Antibody variants against a Bosea beta sandwich protein

The binder covers a stretch of largely hydrophobic strands, together with nearby helical and loop residues, several of them charged. This surface belongs to a glycosyl hydrolase family 30 beta sandwich domain-containing protein from Bosea, and the binder is an antibody Fv.

Target sequence: MLTGNGYLNLRDGSRTEVAYQFAADYDDHRAGYLLFDTAAFDDSSFCHRLTLDCDDGTCVVVVVMNHSDKHLAVTGRVLAPPVEVA

Starting Fv: VH: QVQLQESGAGLVKPSETLSLTCGVAGGSISGQYWSWIRQPPGKGLEWIGEIGFKGFAYYNPSLKSRVTISVDTSKSQFSLKLSSVTAADTAVYYCARVSFEDAGFYLLAYWGQGTLVTVSS VL: DIQMTQSPSILSASVGDRVTITCRASQSVYNLLAWYQQKPGKAPTLVIYDATKLQSGVPSRFSGTESGTEFTLTISSLQPDDFATYYCQQGFDTTVTFGQGTKLEIK

Predicted structure:
């Protein structure tokens, strides 16, 4: 289980602090939970691809699979820096 | 193994609504993201849109005003409606499942065989 | 939206040739890029995912590279079954976009 804090960039352009708990954390794969007051947002804010900026400097692209008032269930990938342009 | 099959009328009159259904077999329709793609004869692929979390859909901005994608979980189907069609909407229409694990992240690994829809008087 | 520009539009080659198709993104798509093969009358099939990873069941003569916003699909020794149209697709942006396609023809 990989845990930490970060900021979720939402579909409406807003940004909210979340705690994350990733149960699947092998290679660049991530799956788990983003913990925050989801009821403060319209559900349309969570659709499609979202980006999570982790406090440790990693960026994770996620999609929401399910939710409650207090969490999003997500799957995602750690974004690798682009290979340098030749 | 997930299997996708498009169905619907192959001929639609100008100004009417194109309507297609994609049947999903061999997997759950719930908890997944589904997409429609089209290809005019002899031309490239154009993404129409997708539907996913809680039935929210997102559409290609060029088509957004005319397109509706919906899901019916009880029938294991998702559908496409494209209103006010013209000859420019003549294309092969494909349904697809968005991948998150087994074939990359947010890529299209599973496609139906496609169905030609002709817009003609 | 992210524009995907493929080159060349048509590529003529002989069996046994090494061929390379290029796709350029108008901005970073990270490694969220796929290559598809499409034969006449058929749906596209996935060849390469995550820019460089070979899809299960695809021959090892296919490979993909990534350098910044430039991506390549290479076939190391062209076979008769490889004559088809190839498309790149980015999956990073909310609006999915494809390259315009490269038709690989027998010389």

All structures are modelled, and every verdict on binding is a prediction from their scores rather than a measurement. H: and L: mark the binder's heavy and light chains, each numbered sequentially; unprefixed residues belong to the target. Each step mutates the baseline, the best design so far, and its mutations carry forward only if it ranks higher.

1. Q: H:F105 in CDR-H3 rests against V61, V62, G76 and R77, while L:G91 in CDR-L3 grazes R49. What do H:F105->Y and L:G91->L do?

A: The pair is inferior by the score. H:Y105 meets R49 and R77 but leaves the valines and G76, and L:L91 makes a backbone hydrogen bond to R49. The added hydroxyl may suit the hydrophobic patch poorly, though the leucine could also be responsible.

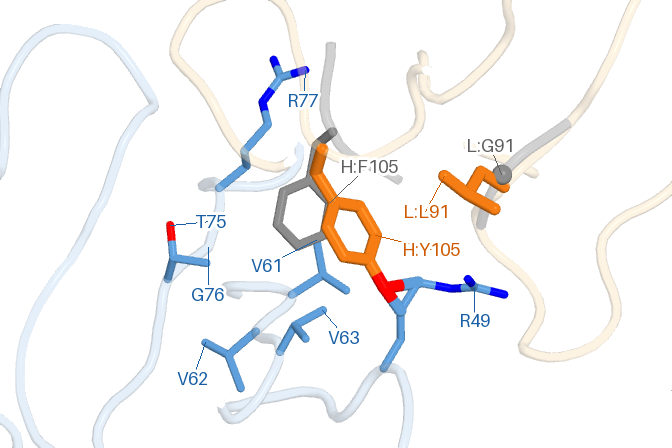
H:F105->Y and L:G91->L near R49, V61 and R77, with old side chains gray, new ones orange and target residues blue. These views use one predicted model apiece and draw its polar contacts as dashes; the text follows the consensus of the predictions, so the two can differ.

2. Q: H:F53 in CDR-H2 contacts F46, V64, N66 and H67; L:T94 in CDR-L3 touches H48 and bonds through its backbone to R49. How do H:F53->T and L:T94->Y fare?

A: They are predicted to be harmful. L:Y94 engages R11 and R49, but H:T53 only brushes V64, and the H:K54 salt bridge to D43 disappears. Threonine is probably too small to replace the ring.

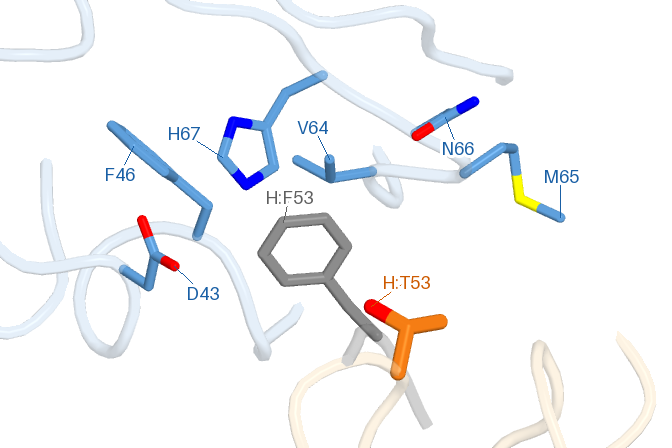
H:F53->T beside F46, V64, N66 and H67.

3. Q: H:Y33 in CDR-H1 hydrogen-bonds to the V64 backbone, and H:F100 in CDR-H3 lies on V63 and T75. What follows from H:Y33->F and H:F100->D?

A: The variant is far inferior by the score, and it cannot be placed reliably on the target. Removing the bonding hydroxyl and bringing a charge beside V63 are both plausible causes.

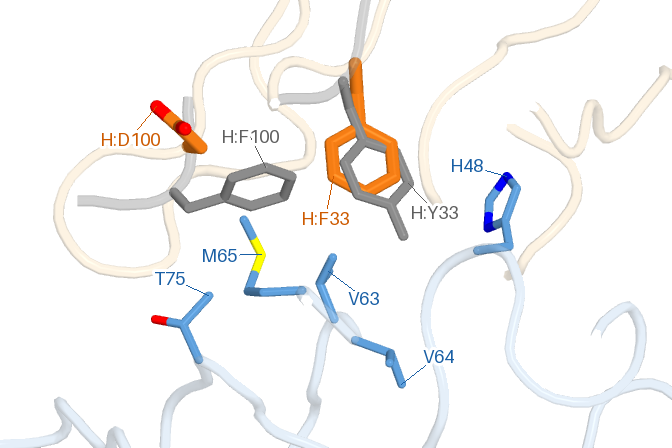
H:Y33->F and H:F100->D near V63, V64 and T75.

4. Q: In CDR-H2, H:E50 hydrogen-bonds to H48 and H:Y58 leans on it. What is the effect of H:E50->Y and H:Y58->V?

A: This pair is predicted to be helpful and enters the baseline. H:Y50 bonds to the C47 backbone, and H:V58 contacts C47 and H48. Elsewhere, H:F53 reaches C47, H:Y106 bonds to the R49 backbone, and L:D93 gains a salt bridge with R11. A closer fit around C47 may explain the gain.

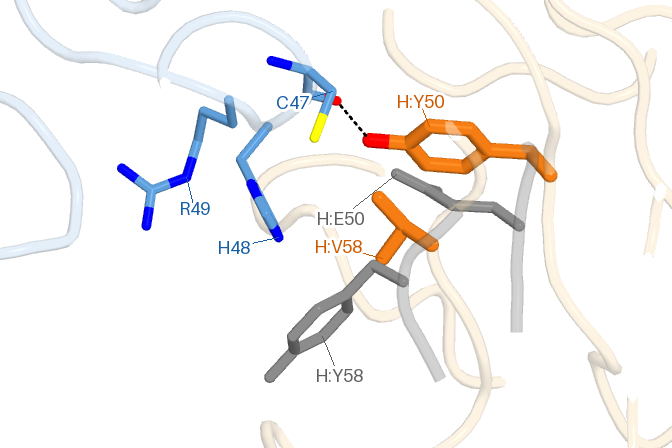
H:E50->Y and H:Y58->V beside C47, H48 and R49.

5. Q: H:F105 covers V61, V62, V63, G76 and R77; its neighbor H:Y106 contacts R49 and V63. How do H:F105->R and H:Y106->R compare with the baseline?

A: By the score they are far inferior. The binding arrangement becomes uncertain, perhaps because positive charges replace aromatic rings right beside the target's R49 and R77.

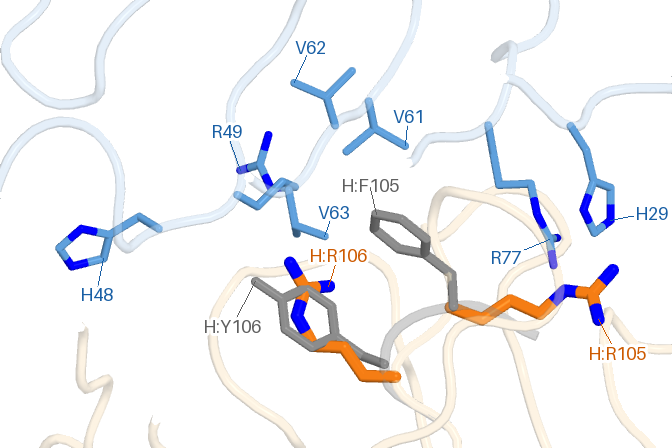
H:F105->R and H:Y106->R laid onto the baseline pose near R49, V63 and R77.

6. Q: H:F53 sits among D43, F46, C47, V64, N66 and H67, and H:D102 in CDR-H3 hydrogen-bonds to Y26. What about H:F53->L with H:D102->N?

A: The combination is predicted to be very harmful, yielding no dependable model of the complex. Leucine may lack the broad face this site needs, although losing the aspartate's charge could also matter.

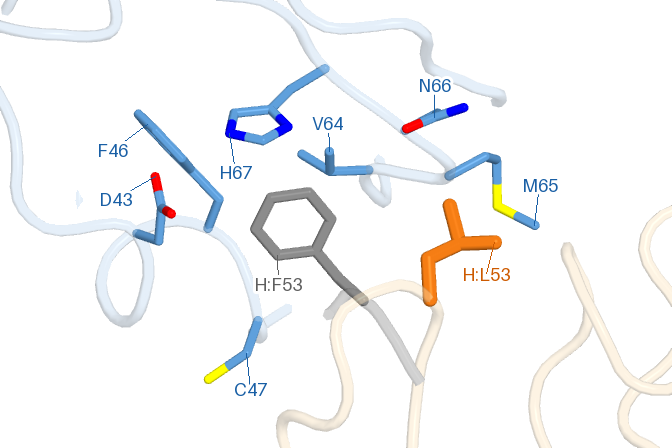
H:F53->L laid onto the baseline pose among F46, V64 and H67.

7. Q: H:F105 occupies the valine patch, and L:D93 in CDR-L3 forms salt bridges with R11 and R49. What happens with H:F105->W and L:D93->Y?

A: The result is far inferior by the score. Tryptophan keeps the patch and adds R49, but L:Y93 only skims R49, and H:Y50 and H:Y106 lose their bonds to the target backbone. Lost charge pairing and crowding by the larger ring may both contribute.

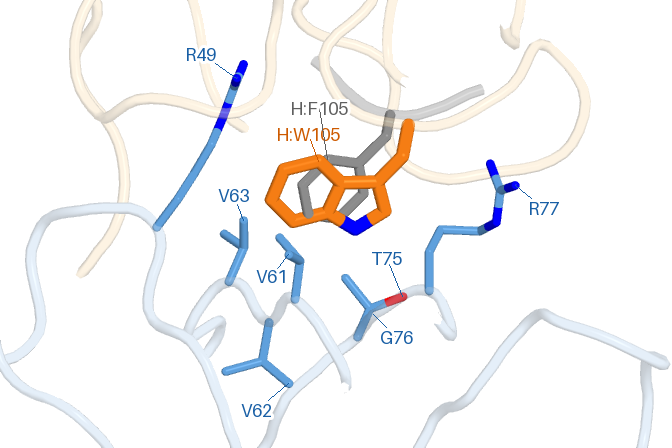
H:F105->W near R49, V61, V63 and R77.

8. Q: Starting from the same contacts, how does H:F105->W fare with L:D93->E?

A: It is predicted to be very harmful. H:W105 retains only a faint contact with R77, and L:E93 with R49. Keeping the negative charge does not rescue the tryptophan variant, suggesting that size matters at one or both positions.

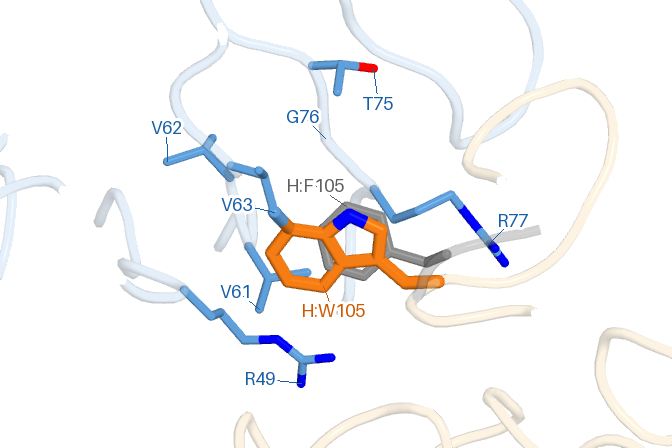
H:F105->W with V61, V62, G76 and R77.

9. Q: Neither H:L107 in CDR-H3 nor L:V96 in CDR-L3 touches the target consistently. What comes of H:L107->S and L:V96->L?

A: Superior by the score, this variant becomes the baseline. Neither new residue makes a lasting contact, but H:Y33 gains V63 and H:E101 bonds to T75, while the bond from H:Y50 to C47 and the bridge from L:D93 to R11 are among the losses. These contacts do not clearly explain the gain; the loops may settle differently.

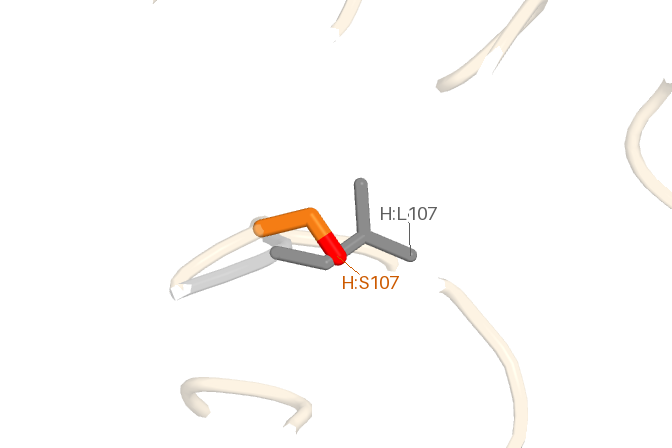
H:L107->S, with no target residue close enough to draw.

10. Q: H:Y33 touches V63 and M65 and bonds to the V64 backbone; the backbone of H:G104 in CDR-H3 bonds to R77. What do H:Y33->F and H:G104->D bring?

A: They are predicted to be very harmful, leaving the Fv without a trustworthy placement. As in step 3, the missing hydroxyl is a suspect, but replacing glycine could also strain the loop.

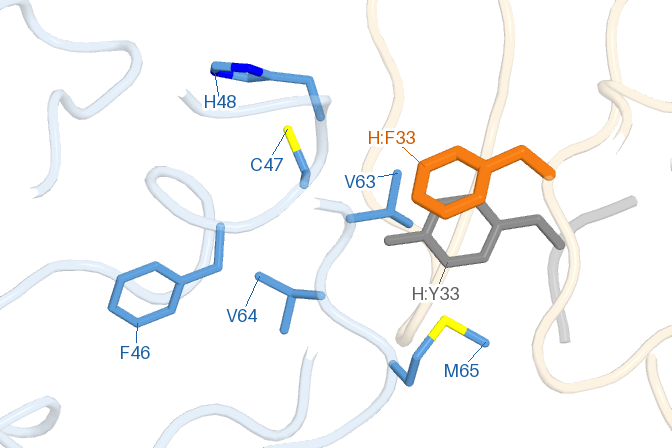
H:Y33->F beside V63, V64 and M65.

11. Q: H:F56 in CDR-H2 lies against D43, S44 and C47; H:F100 contacts V63, M65 and T75, with a backbone bond to R77. How do H:F56->Y and H:F100->Y rank?

A: They are inferior by the score. Both tyrosines keep the packing partners, but H:Y100 and H:G104 lack the backbone bonds to R77. Accommodating the hydroxyls may shift CDR-H3.

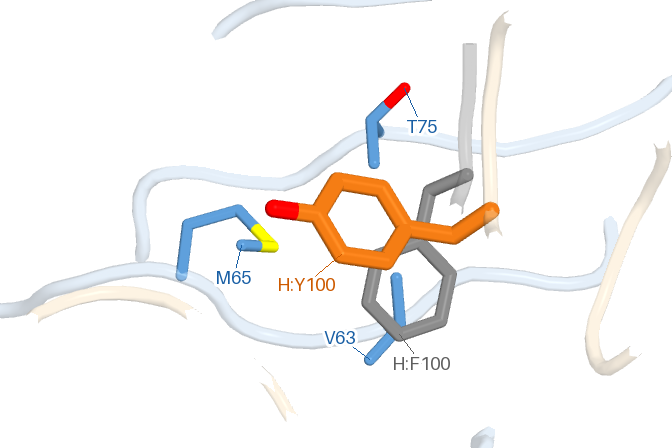
H:F100->Y beside V63, M65 and T75.

12. Q: With H:G104 bonded to R77 and H:F105 on the valine patch, what results from H:G104->Y and H:F105->L?

A: The score marks them as far inferior, and no convincing complex emerges. The loop may have no room for tyrosine, and leucine may cover the patch less well than a flat ring.

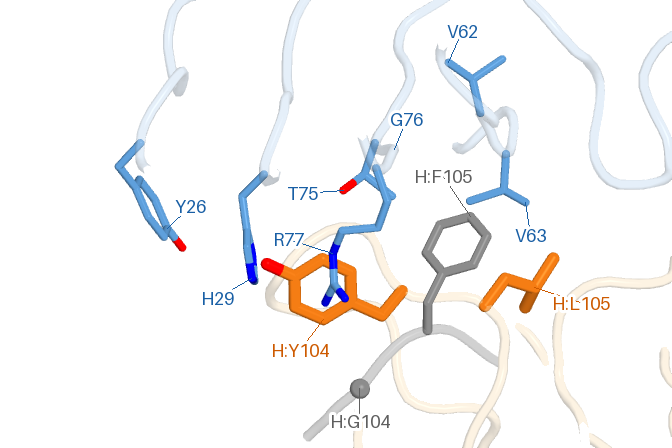
H:G104->Y and H:F105->L laid onto the baseline pose near V62, V63 and R77.

13. Q: In CDR-L2, L:D50 forms a salt bridge with R77, and L:K53 lightly brushes H29. What is predicted for L:D50->S and L:K53->L?

A: The pair is predicted to be harmful. Neither replacement holds a target contact, and the lost charge partner for R77 is the likelier cause.

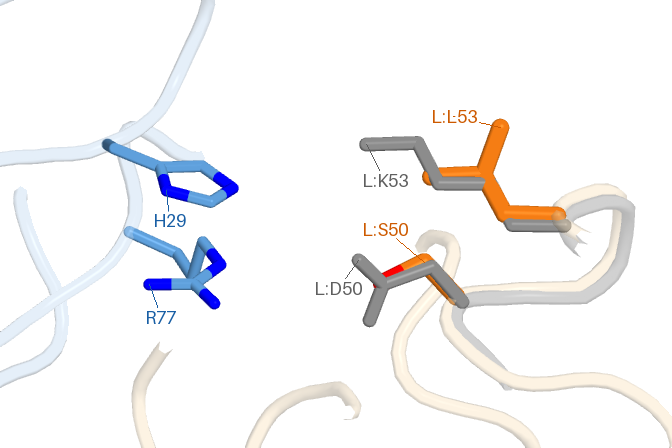
L:D50->S and L:K53->L near H29 and R77.

14. Q: H:Y50 now only grazes C47, H48 and R49, and L:T95 in CDR-L3 has no stable contact. Where do H:Y50->E and L:T95->P lead?

A: The variant is superior by the score and becomes the baseline. The restored glutamate just skims C47 and the proline makes no lasting contact, but L:F92 gains V61 and L:D93 regains its bridge to R11. Proline may steady CDR-L3. Since swaps in both directions at H:50 accompany gains, their partner mutations may matter more.

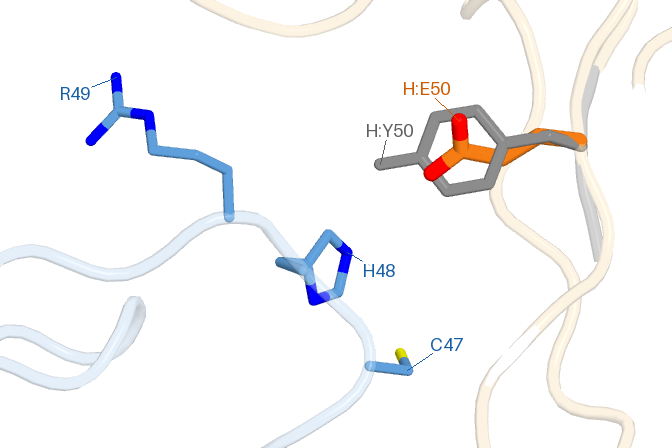
H:Y50->E beside C47, H48 and R49.

15. Q: H:F100 rests on V63 and T75, and L:F92 in CDR-L3 on V61 and L79; their backbones bond to R77 and R49, respectively. How do H:F100->Q and L:F92->N perform?

A: They are predicted to be very harmful. The backbone bonds survive and H:Q100 contacts V63 and M65, but L:N92 loses V61 and L79, and H:E101 loses its bond to T75. Polar amides probably cover these nonpolar surfaces poorly.

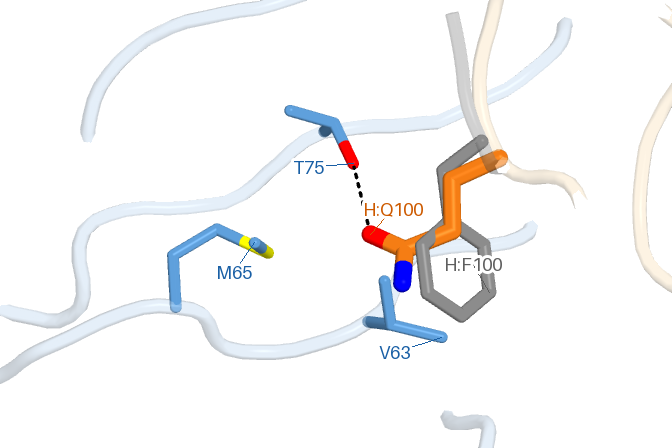
H:F100->Q beside V63, M65 and T75.

The best design is that of step 14, far superior to the start by the score and with a confidently modelled interface. It carries H:Y58->V, H:L107->S, L:T95->P and L:V96->L.

Final Fv: VH: QVQLQESGAGLVKPSETLSLTCGVAGGSISGQYWSWIRQPPGKGLEWIGEIGFKGFAVYNPSLKSRVTISVDTSKSQFSLKLSSVTAADTAVYYCARVSFEDAGFYSLAYWGQGTLVTVSS VL: DIQMTQSPSILSASVGDRVTITCRASQSVYNLLAWYQQKPGKAPTLVIYDATKLQSGVPSRFSGTESGTEFTLTISSLQPDDFATYYCQQGFDTPLTFGQGTKLEIK

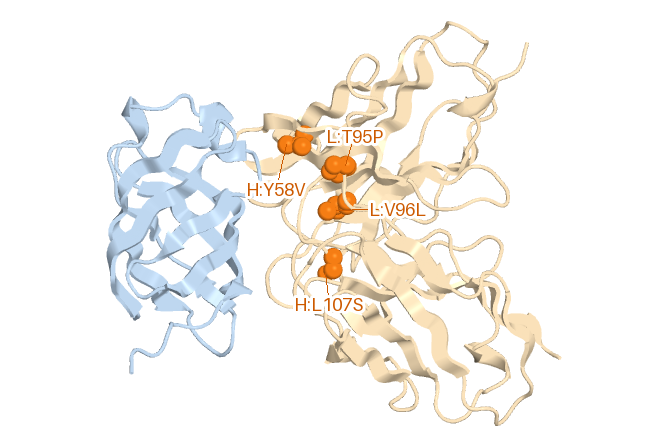
The final complex, with the target pale blue, the binder pale orange and side chains that differ from the start as orange spheres.

What does this target want? Mutations come in pairs here, so preferences at single positions are inferences. The predictions favor phenylalanine at H:53 and H:56 against the helical region around F46, and at H:100, H:105 and L:92 over the strand surface around V61 and V63. They favor H:Y33 for its bond to the V64 backbone and H:G104 beside R77. Complementary charges complete the modelled interface: L:D50 with R77, L:D93 with R11 and R49, and H:K54 with D43.

Predicted gains come from around this core, with a compact valine at H:58 and with H:S107, L:P95 and L:L96, which probably shape the loops. The predictions argue against shrinking or enlarging the core rings, making them polar, removing the H:Y33 hydroxyl or the acidic partners of the target's arginines, and placing positive charge near R49 and R77.